Mutating an antibody Fv against a BTB domain-containing protein

The target was a BTB domain-containing protein from Acanthomorphata, or possibly one domain of it, with the sequence: MDMAHVASHGKLLLQRLHEQREMDFLCDITIMVRDVEFRAHRNILAAFSKYFSSQAEKGQEITTLDPEKVSRYALEKLLEFIYTGQMNLSRYVCEALMTVQTS

The starting binder was an antibody Fv with these heavy and light variable domains: VH: EVQLVQSGAEVKKPGSSVKVSCKASGGNFRLGSISWVRQAPGQGLEWMGVIFKIIKTTNYAQKFQGRVTITADESTSTAYMELSSLRSEDTAVYYCARRPPSSSGYDSWGQGTLVTVSS VL: NFMLTQPHSVSESPGKTVTISCTRSSGSIGSTYVQWYQQRPGSAPTTVIYENDKRPSGVPDRFSGSIDSSSNSASLTISGLKTEDEADYYCQSLDDSTLERVFGGGTKLTVL

Predicted complex (target, then binder):
């Protein structure tokens, strides 16, 4: 097996999961920030974050985030990072990561 | 790309109810939300409420709480707004508007339904 | 609970630039997103700006939106005015406490 081929497997998988999220295919969690809803996959979020892992253990299909702790912009960037691996070092992404990691 | 087609104009008496339909075509009806906005003759836009179809939740403007009911039927891709205890000041054009997920903006508006309440 | 105040009317010549203001009476204009709608006579509204400064597909780039925290206002700017831009324009924001959408009173734009 080619080492370069193995290294690219995870990136391809994430790209396909990102496409599935954009199409709302198999999405099973709704994240609410104010009156805007975001759709995602619980197992993907839980693999990234203890906060979402805890929500998944409780069977939560709807999660409302405090806009004072996680802005809508920060959530959008966090989801982009989770599903693509693309790093954005903005203050908003860092704040969102800290909130969902420490909860 | 989503088109919204509303039911025809109605003339109602005070104290009665009206139910306006909003049929969606194109896109996935379950995704996003349907809002209702009205406009009295010569007046501005007034938000009435919203239904979030996938989580089956509604939110109504306080002014209309107790008189308005917003529902959706996925099998026909149709949303409904029912306004009860009609008064002459409820004479208006009633619009439905769709908002896709992950967006604050409406991407489609119905053509409007004139409801006239005459005494 | 807040109000969004717009000028009642504005007018400007074809080819020129107009700015329509939308001032929030209490709370910060920047706390939630602002949308702008265009409504021609006898027609349904259409969205020309959403989320402060984004344009829907098909809206020309001569339409732009901005937020000014110091005046607690949003602005819709239309450059290169065309006669087809003659319409009523509404701003809209969100009430954080009730999650109700609040519209401004509207501005009639006349292109002379």
């Amino acid at each position: 097996m080619d080492m370069a081929h193995v290294a690219s497997h995870g990136k391809l998988l994430l790209q396909r999961l990102h496409e599935q999220r954009e199409m709302d295919f198999l999405c099973d969690i709704t994240i609410m920030v104010r009156d805007v809803e975001f759709r995602a996959h619980r197992n993907i979020l839980a693999a990234f974050s203890k906060y979402f892992s805890s929500q998944a253990e409780k069977g939560q299909e709807i999660t409302t985030l405090d806009p004072e702790k996680v802005s809508r912009y920060a959530l959008e960037k966090l989801l982009e990072f989770i599903y693509t691996g693309q790093m954005n070092l903005s203050r908003y992404v860092c704040e969102a990561l800290m909130t969902v990691q420490t909860s | 790309e989503v088109q919204l087609v509303q039911s025809g104009a109605e003339v109602k008496k005070p104290g009665s109810s009206v139910k306006v339909s909003c049929k969606a075509s194109g896109g996935n009806f379950r995704l996003g939300s349907i809002s209702w906005v009205r406009q009295a003759p010569g007046q501005g836009l007034e938000w009435m409420g919203v239904i979030f179809k996938i989580i089956k939740t509604t939110n109504y403007a306080q002014k209309f709480q107790g008189r308005v009911t917003i529902t959706a039927d996925e099998s026909t891709s149709t949303a409904y707004m029912e306004l009860s205890s009609l008064r002459s000041e409820d004479t208006a054009v009633y619009y439905c508007a769709r908002r896709p997920p992950s967006s604050s903006g409406y991407d489609s508006w119905g053509q409007g339904t004139l409801v006239t309440v005459s005494s | 609970n807040f109000m969004l105040t717009q000028p009642h009317s504005v007018s400007e010549s074809p080819g020129k630039t107009v700015t329509i203001s939308c001032t929030r009476s209490s709370g910060s204009i920047g706390s939630t997103y602002v949308q702008w709608y265009q409504q021609r006579p006898g027609s349904a509204p259409t969205t020309v700006i959403y989320e402060n400064d984004k344009r829907p597909s098909g809206v020309p780039d001569r339409f732009s939106g901005s937020i000014d925290s110091s005046s607690n206002s949003a602005s819709l700017t239309i450059s290169g005015l065309k006669t087809e831009d003659e319409a009523d324009y509404y701003c809209q924001s969100l009430d954080d406490s009730t999650l109700e959408r609040v519209f401004g009173g509207g501005t009639k734009l006349t292109v002379l």

The site centered on the target's strand residues Thr30, Met32 and Val36 to Arg39, together with the loop residues Arg34 and Asp35. Heavy CDR2 lay against the strands, light CDR3 surrounded Arg34 and Asp35, and heavy CDR3 ran alongside Glu37 and reached Arg72 on a helix.

All structures and binding outcomes described here were computed, not measured. Binder residues are labeled heavy or light and numbered sequentially along each chain, and unlabeled residues belong to the target. Each trial made one mutation in the parent, the best design up to that point.

In trial 1, light Arg101Pro left predicted binding about the same. The arginine, in CDR3, had formed a salt bridge with Asp35, whereas proline made no lasting contact with the target. Heavy Arg99 also paired with Asp35, which may explain why the loss was tolerated. The starting design remained the parent.

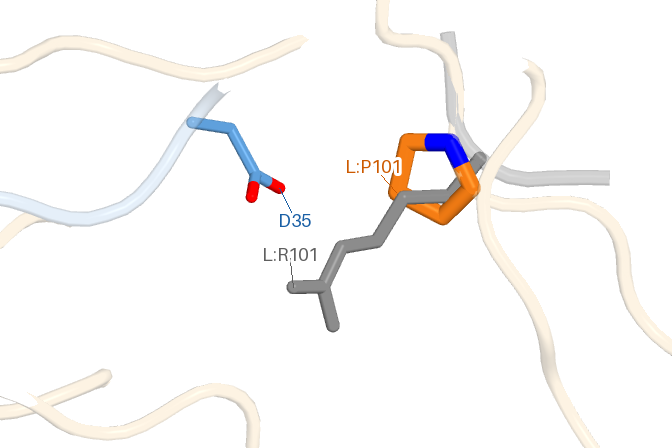
Light Arg101Pro beside Asp35, with the old side chain in gray, the new one in orange and the target in blue. Only one of the repeated predictions is pictured each time, with dashes for its possible hydrogen bonds; only those that persist from model to model count as bonds in the text.

Trial 2, heavy Ser102Glu, was predicted to bind more tightly. This CDR3 serine had packed against Phe38 while its backbone made hydrogen bonds to Arg72 and to the backbone of Glu37. Glutamate preserved all of this and added a salt bridge to Arg21, on a target helix. The new pairing apparently outweighed the loss of a bridge between heavy Arg99 and Glu37, and the variant became the parent.

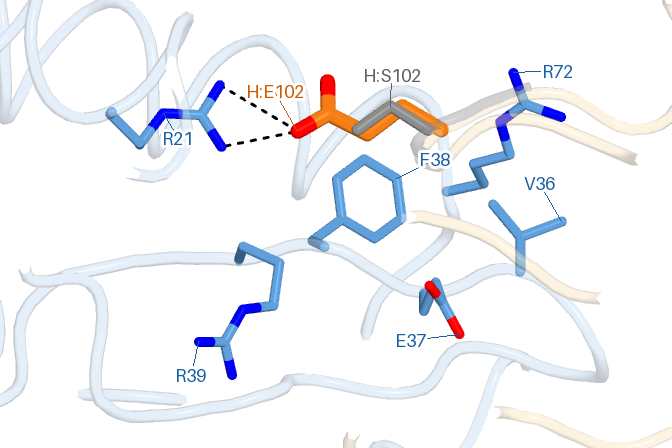
Heavy Ser102Glu with target Arg21, Glu37, Phe38 and Arg72.

Computed binding fell sharply in trial 3 with light Leu94Thr, which was discarded. The CDR3 leucine had rested against Arg34 and Asp35. The variant could not be placed reliably on the target, so its contacts were unknown, but a shorter, more polar threonine would plausibly leave that loop poorly supported.

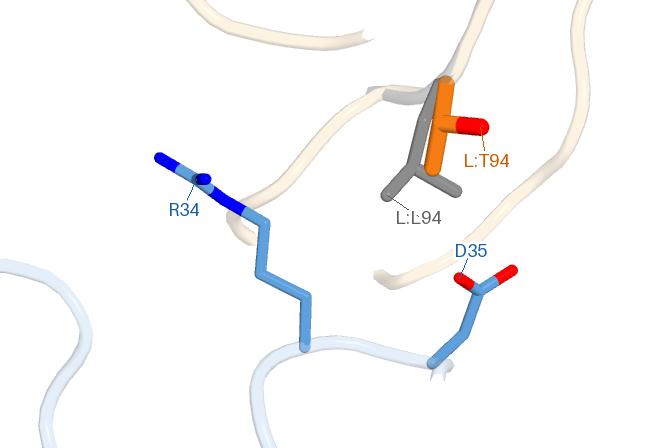
Light Leu94Thr, overlaid on the parent's pose, beside target Arg34 and Asp35.

Heavy Ser104Glu, in trial 4, was expected to enhance affinity. The serine's hydrogen bond from CDR3 to Arg72 became a salt bridge. Glutamate also brought its negative charge near Asp35, but attraction to the arginine seemed to exceed that repulsion. The new parent carried both heavy Glu102 and heavy Glu104.

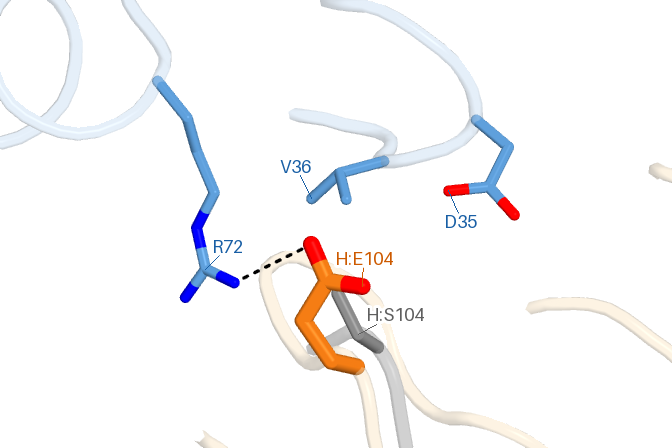
Heavy Ser104Glu among target Asp35, Val36 and Arg72.

Trial 5 introduced heavy Phe52Asp and gave a far poorer predicted binder. The CDR2 phenylalanine had lain across Met32, Asp35 and Glu37, and no dependable model of the complex emerged without it. Aspartate probably imposed a double cost, removing a broad packing surface and setting a negative charge beside acidic residues. The parent was retained.

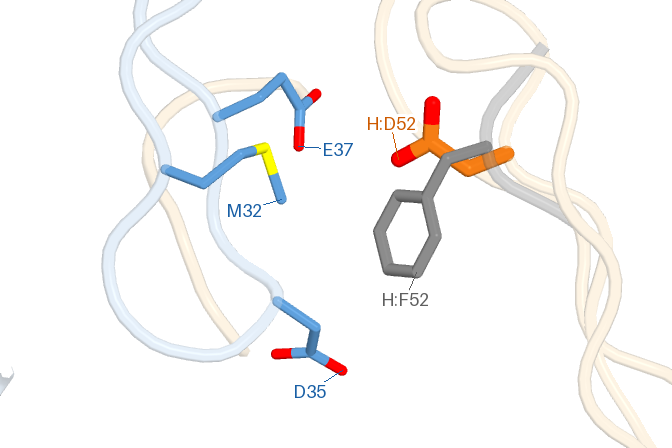
Heavy Phe52Asp facing target Met32, Asp35 and Glu37.

At the same position, heavy Phe52Ile was predicted in trial 6 to bind more weakly. Isoleucine still touched Asp35 but no longer reached Met32 or Glu37. Contacts shifted elsewhere too: heavy Ile55 left Thr30, light Leu94 left Arg34, and heavy Glu104 lost its bridge to Arg72. Hydrophobic character alone therefore seemed insufficient without the breadth of the ring, and phenylalanine stayed.

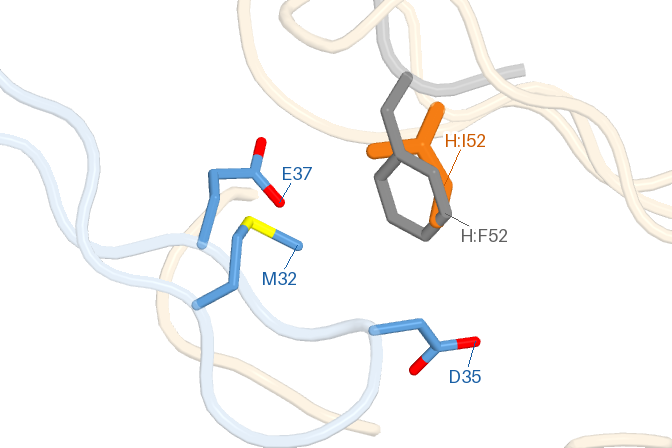
Heavy Phe52Ile with target Met32, Asp35 and Glu37.

In trial 7, light Asp96Ser made little difference to computed binding and was not adopted. The CDR3 aspartate had packed against Arg34 and formed a salt bridge with it, while serine only grazed it. A salt bridge can contribute little when its partners would be equally well served by water, and this may have been such a case.

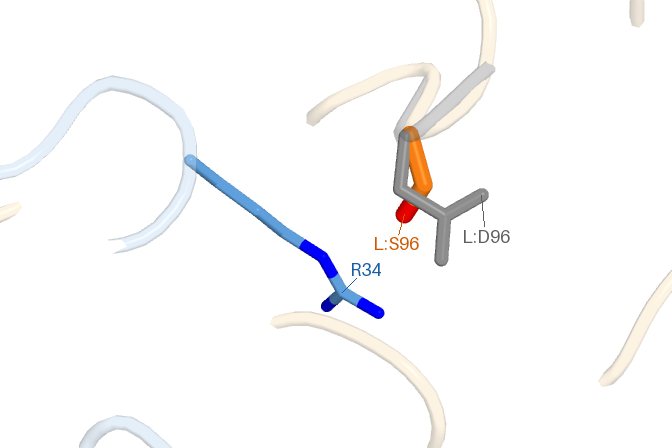
Light Asp96Ser next to target Arg34.

Trial 8, heavy Glu102Asp, was predicted to destabilize the complex. Aspartate kept the bridge to Arg21, the packing on Phe38 and the backbone hydrogen bonds, so the contacts did not explain the decline. A side chain shorter by one methylene group may have reached Arg21 with less favorable geometry. The parent kept its glutamate.

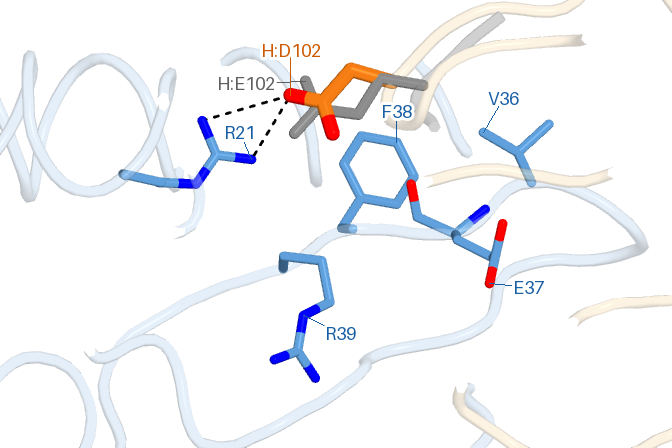
Heavy Glu102Asp with target Arg21 and the strand from Val36 to Arg39.

Predicted affinity was essentially unchanged by light Asp96Lys in trial 9. Lysine still packed against Arg34, but it replaced the salt bridge with a pairing of positive charges. Since neither removing nor reversing the charge had much effect, this position appeared to contribute little. The parent stayed as it was.

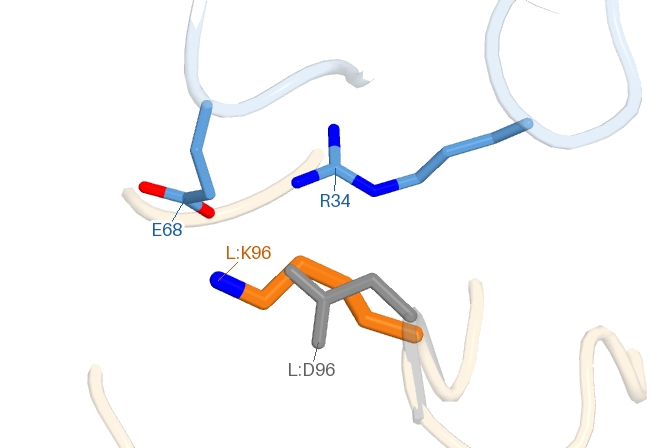
Light Asp96Lys near target Arg34 and Glu68.

In trial 10, heavy Glu104Arg was expected to reduce affinity greatly. The glutamate had paired with Arg72, and the variant yielded no trustworthy binding arrangement. Repulsion from Arg72, perhaps compounded by bulk, would fit the order seen at this position, with glutamate ahead of neutral serine and arginine far behind glutamate. The mutation was rejected.

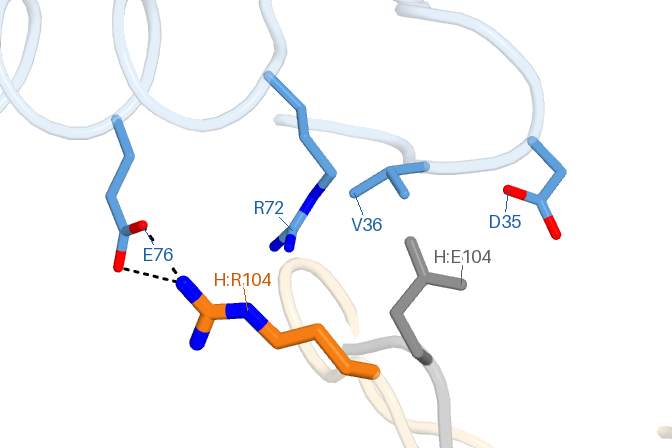
Heavy Glu104Arg among target Asp35, Val36, Arg72 and Glu76.

Heavy Ile54Trp produced a poorer predicted binder in trial 11 and was set aside. The CDR2 isoleucine had packed against Arg39, and tryptophan kept that contact while extending to Asp24. Elsewhere, light Lys54 came near the similarly charged Arg72. These changes offered no clear cause, although the large indole ring may have been awkward to accommodate.

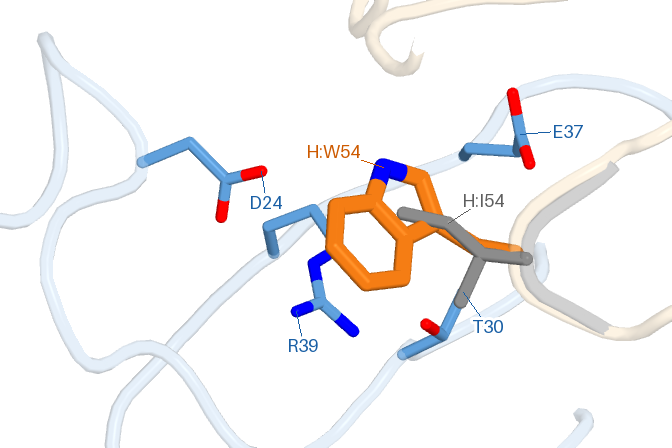
Heavy Ile54Trp with target Asp24, Thr30, Glu37 and Arg39.

With light Arg101Phe in trial 12, computed binding went down steeply, and the arginine was retained. Phenylalanine only brushed Asp35, where there had been a salt bridge. Heavy Glu104 also lost its bridge to Arg72, and light Lys54 approached that arginine. Because proline had been tolerated here, albeit in an earlier parent, the missing charge alone was an unlikely explanation. More plausibly, the bulky ring disturbed the neighboring interface.

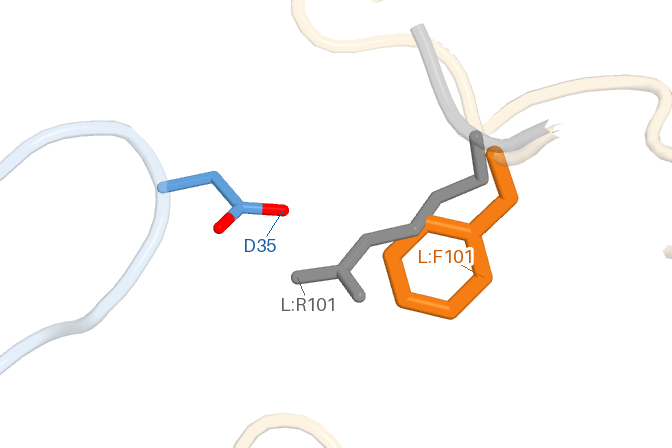
Light Arg101Phe beside target Asp35.

Trial 13 made heavy Glu102Phe, which was predicted to bind much more weakly and was dropped. Its position on the target was too uncertain for contacts to be assigned. Phenylalanine could not replace the salt bridge to Arg21, but serine had also lacked that bridge and still gave a defined complex. The ring may therefore also have crowded the backbone pairing with Glu37.

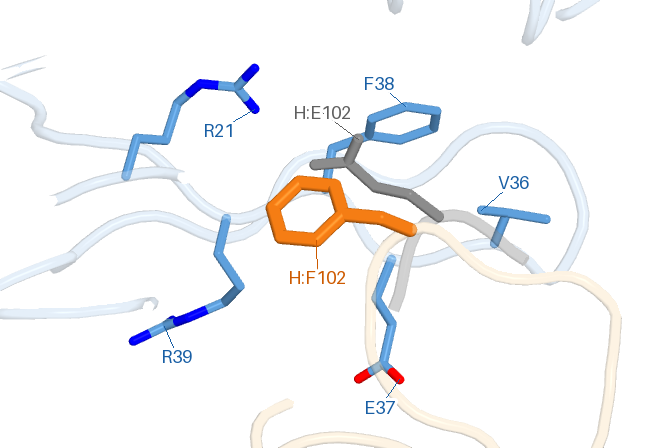
Heavy Glu102Phe with target Arg21, Glu37, Phe38 and Arg39.

In trial 14, heavy Pro101Leu was predicted to stabilize the complex. The CDR3 proline had packed against Glu37, and leucine covered both Glu37 and Arg39. Alternate residues of a strand point the same way, and even charged ones have hydrocarbon stems, so the longer side chain probably gained useful nonpolar packing. This variant became the parent.

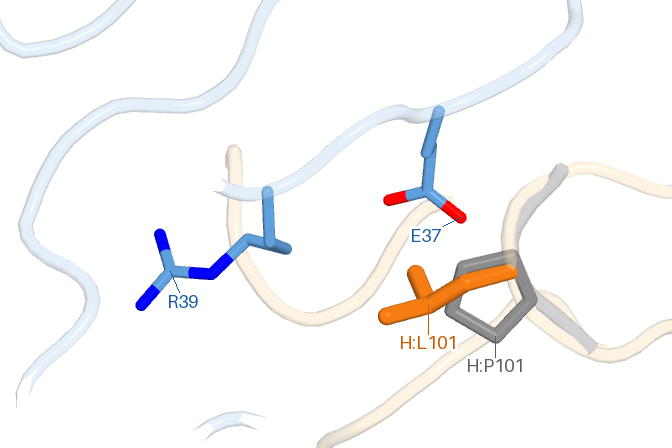
Heavy Pro101Leu against target Glu37 and Arg39.

Heavy Leu31Tyr, in trial 15, was expected to reduce affinity and was not carried forward. Both the CDR1 leucine and the tyrosine packed against the loop residue Asp24, so the contacts left the difference unexplained. The larger, stiffer side chain may simply have fitted less well.

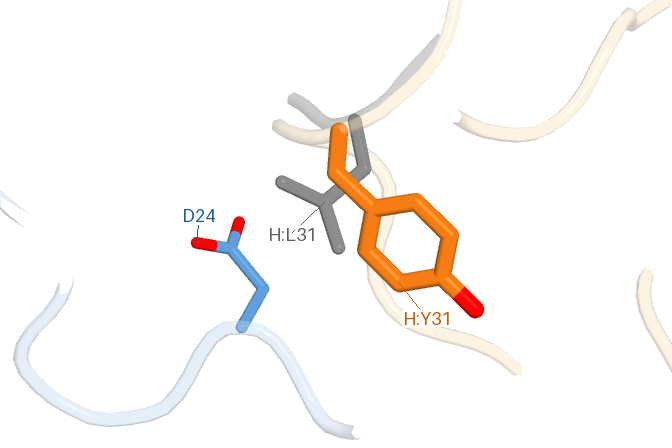
Heavy Leu31Tyr next to target Asp24.

The best design overall came from trial 14 and combined heavy Pro101Leu, Ser102Glu and Ser104Glu. It was a far better predicted binder than the start, although confidence in its modeled interface was only moderate.

Its sequence was: VH: EVQLVQSGAEVKKPGSSVKVSCKASGGNFRLGSISWVRQAPGQGLEWMGVIFKIIKTTNYAQKFQGRVTITADESTSTAYMELSSLRSEDTAVYYCARRPLESEGYDSWGQGTLVTVSS VL: NFMLTQPHSVSESPGKTVTISCTRSSGSIGSTYVQWYQQRPGSAPTTVIYENDKRPSGVPDRFSGSIDSSSNSASLTISGLKTEDEADYYCQSLDDSTLERVFGGGTKLTVL

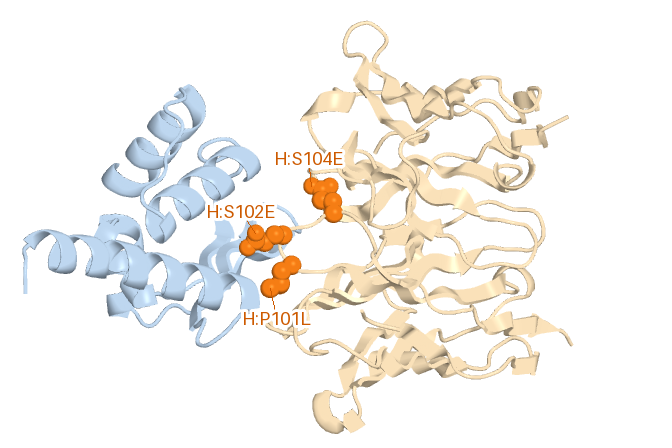
The whole final complex, with the target in pale blue, the binder in pale orange and the side chains that differ from the start as orange spheres.

Against this target, the predictions favored a heavy CDR3 that paired its backbone with Glu37 and offered acidic side chains to the helical arginines: glutamate at heavy 102 for Arg21 and at heavy 104 for Arg72. They also favored nonpolar side chains of suitable shape, with leucine at heavy 101 over Glu37 and Arg39, phenylalanine at heavy 52 across Met32, Asp35 and Glu37, and leucine at light 94 against Arg34 and Asp35. Light 96 accepted acidic, neutral or basic residues, and light 101 accepted arginine or, in the starting design, proline.

The predictions weighed against a positive charge at heavy 104, the shorter aspartate at heavy 102, and smaller or more polar replacements at heavy 52 and light 94. They also disfavored the aromatic rings introduced at heavy 31, 54 and 102 and at light 101, suggesting that this surface rewarded matched charge, reach and shape more than added bulk.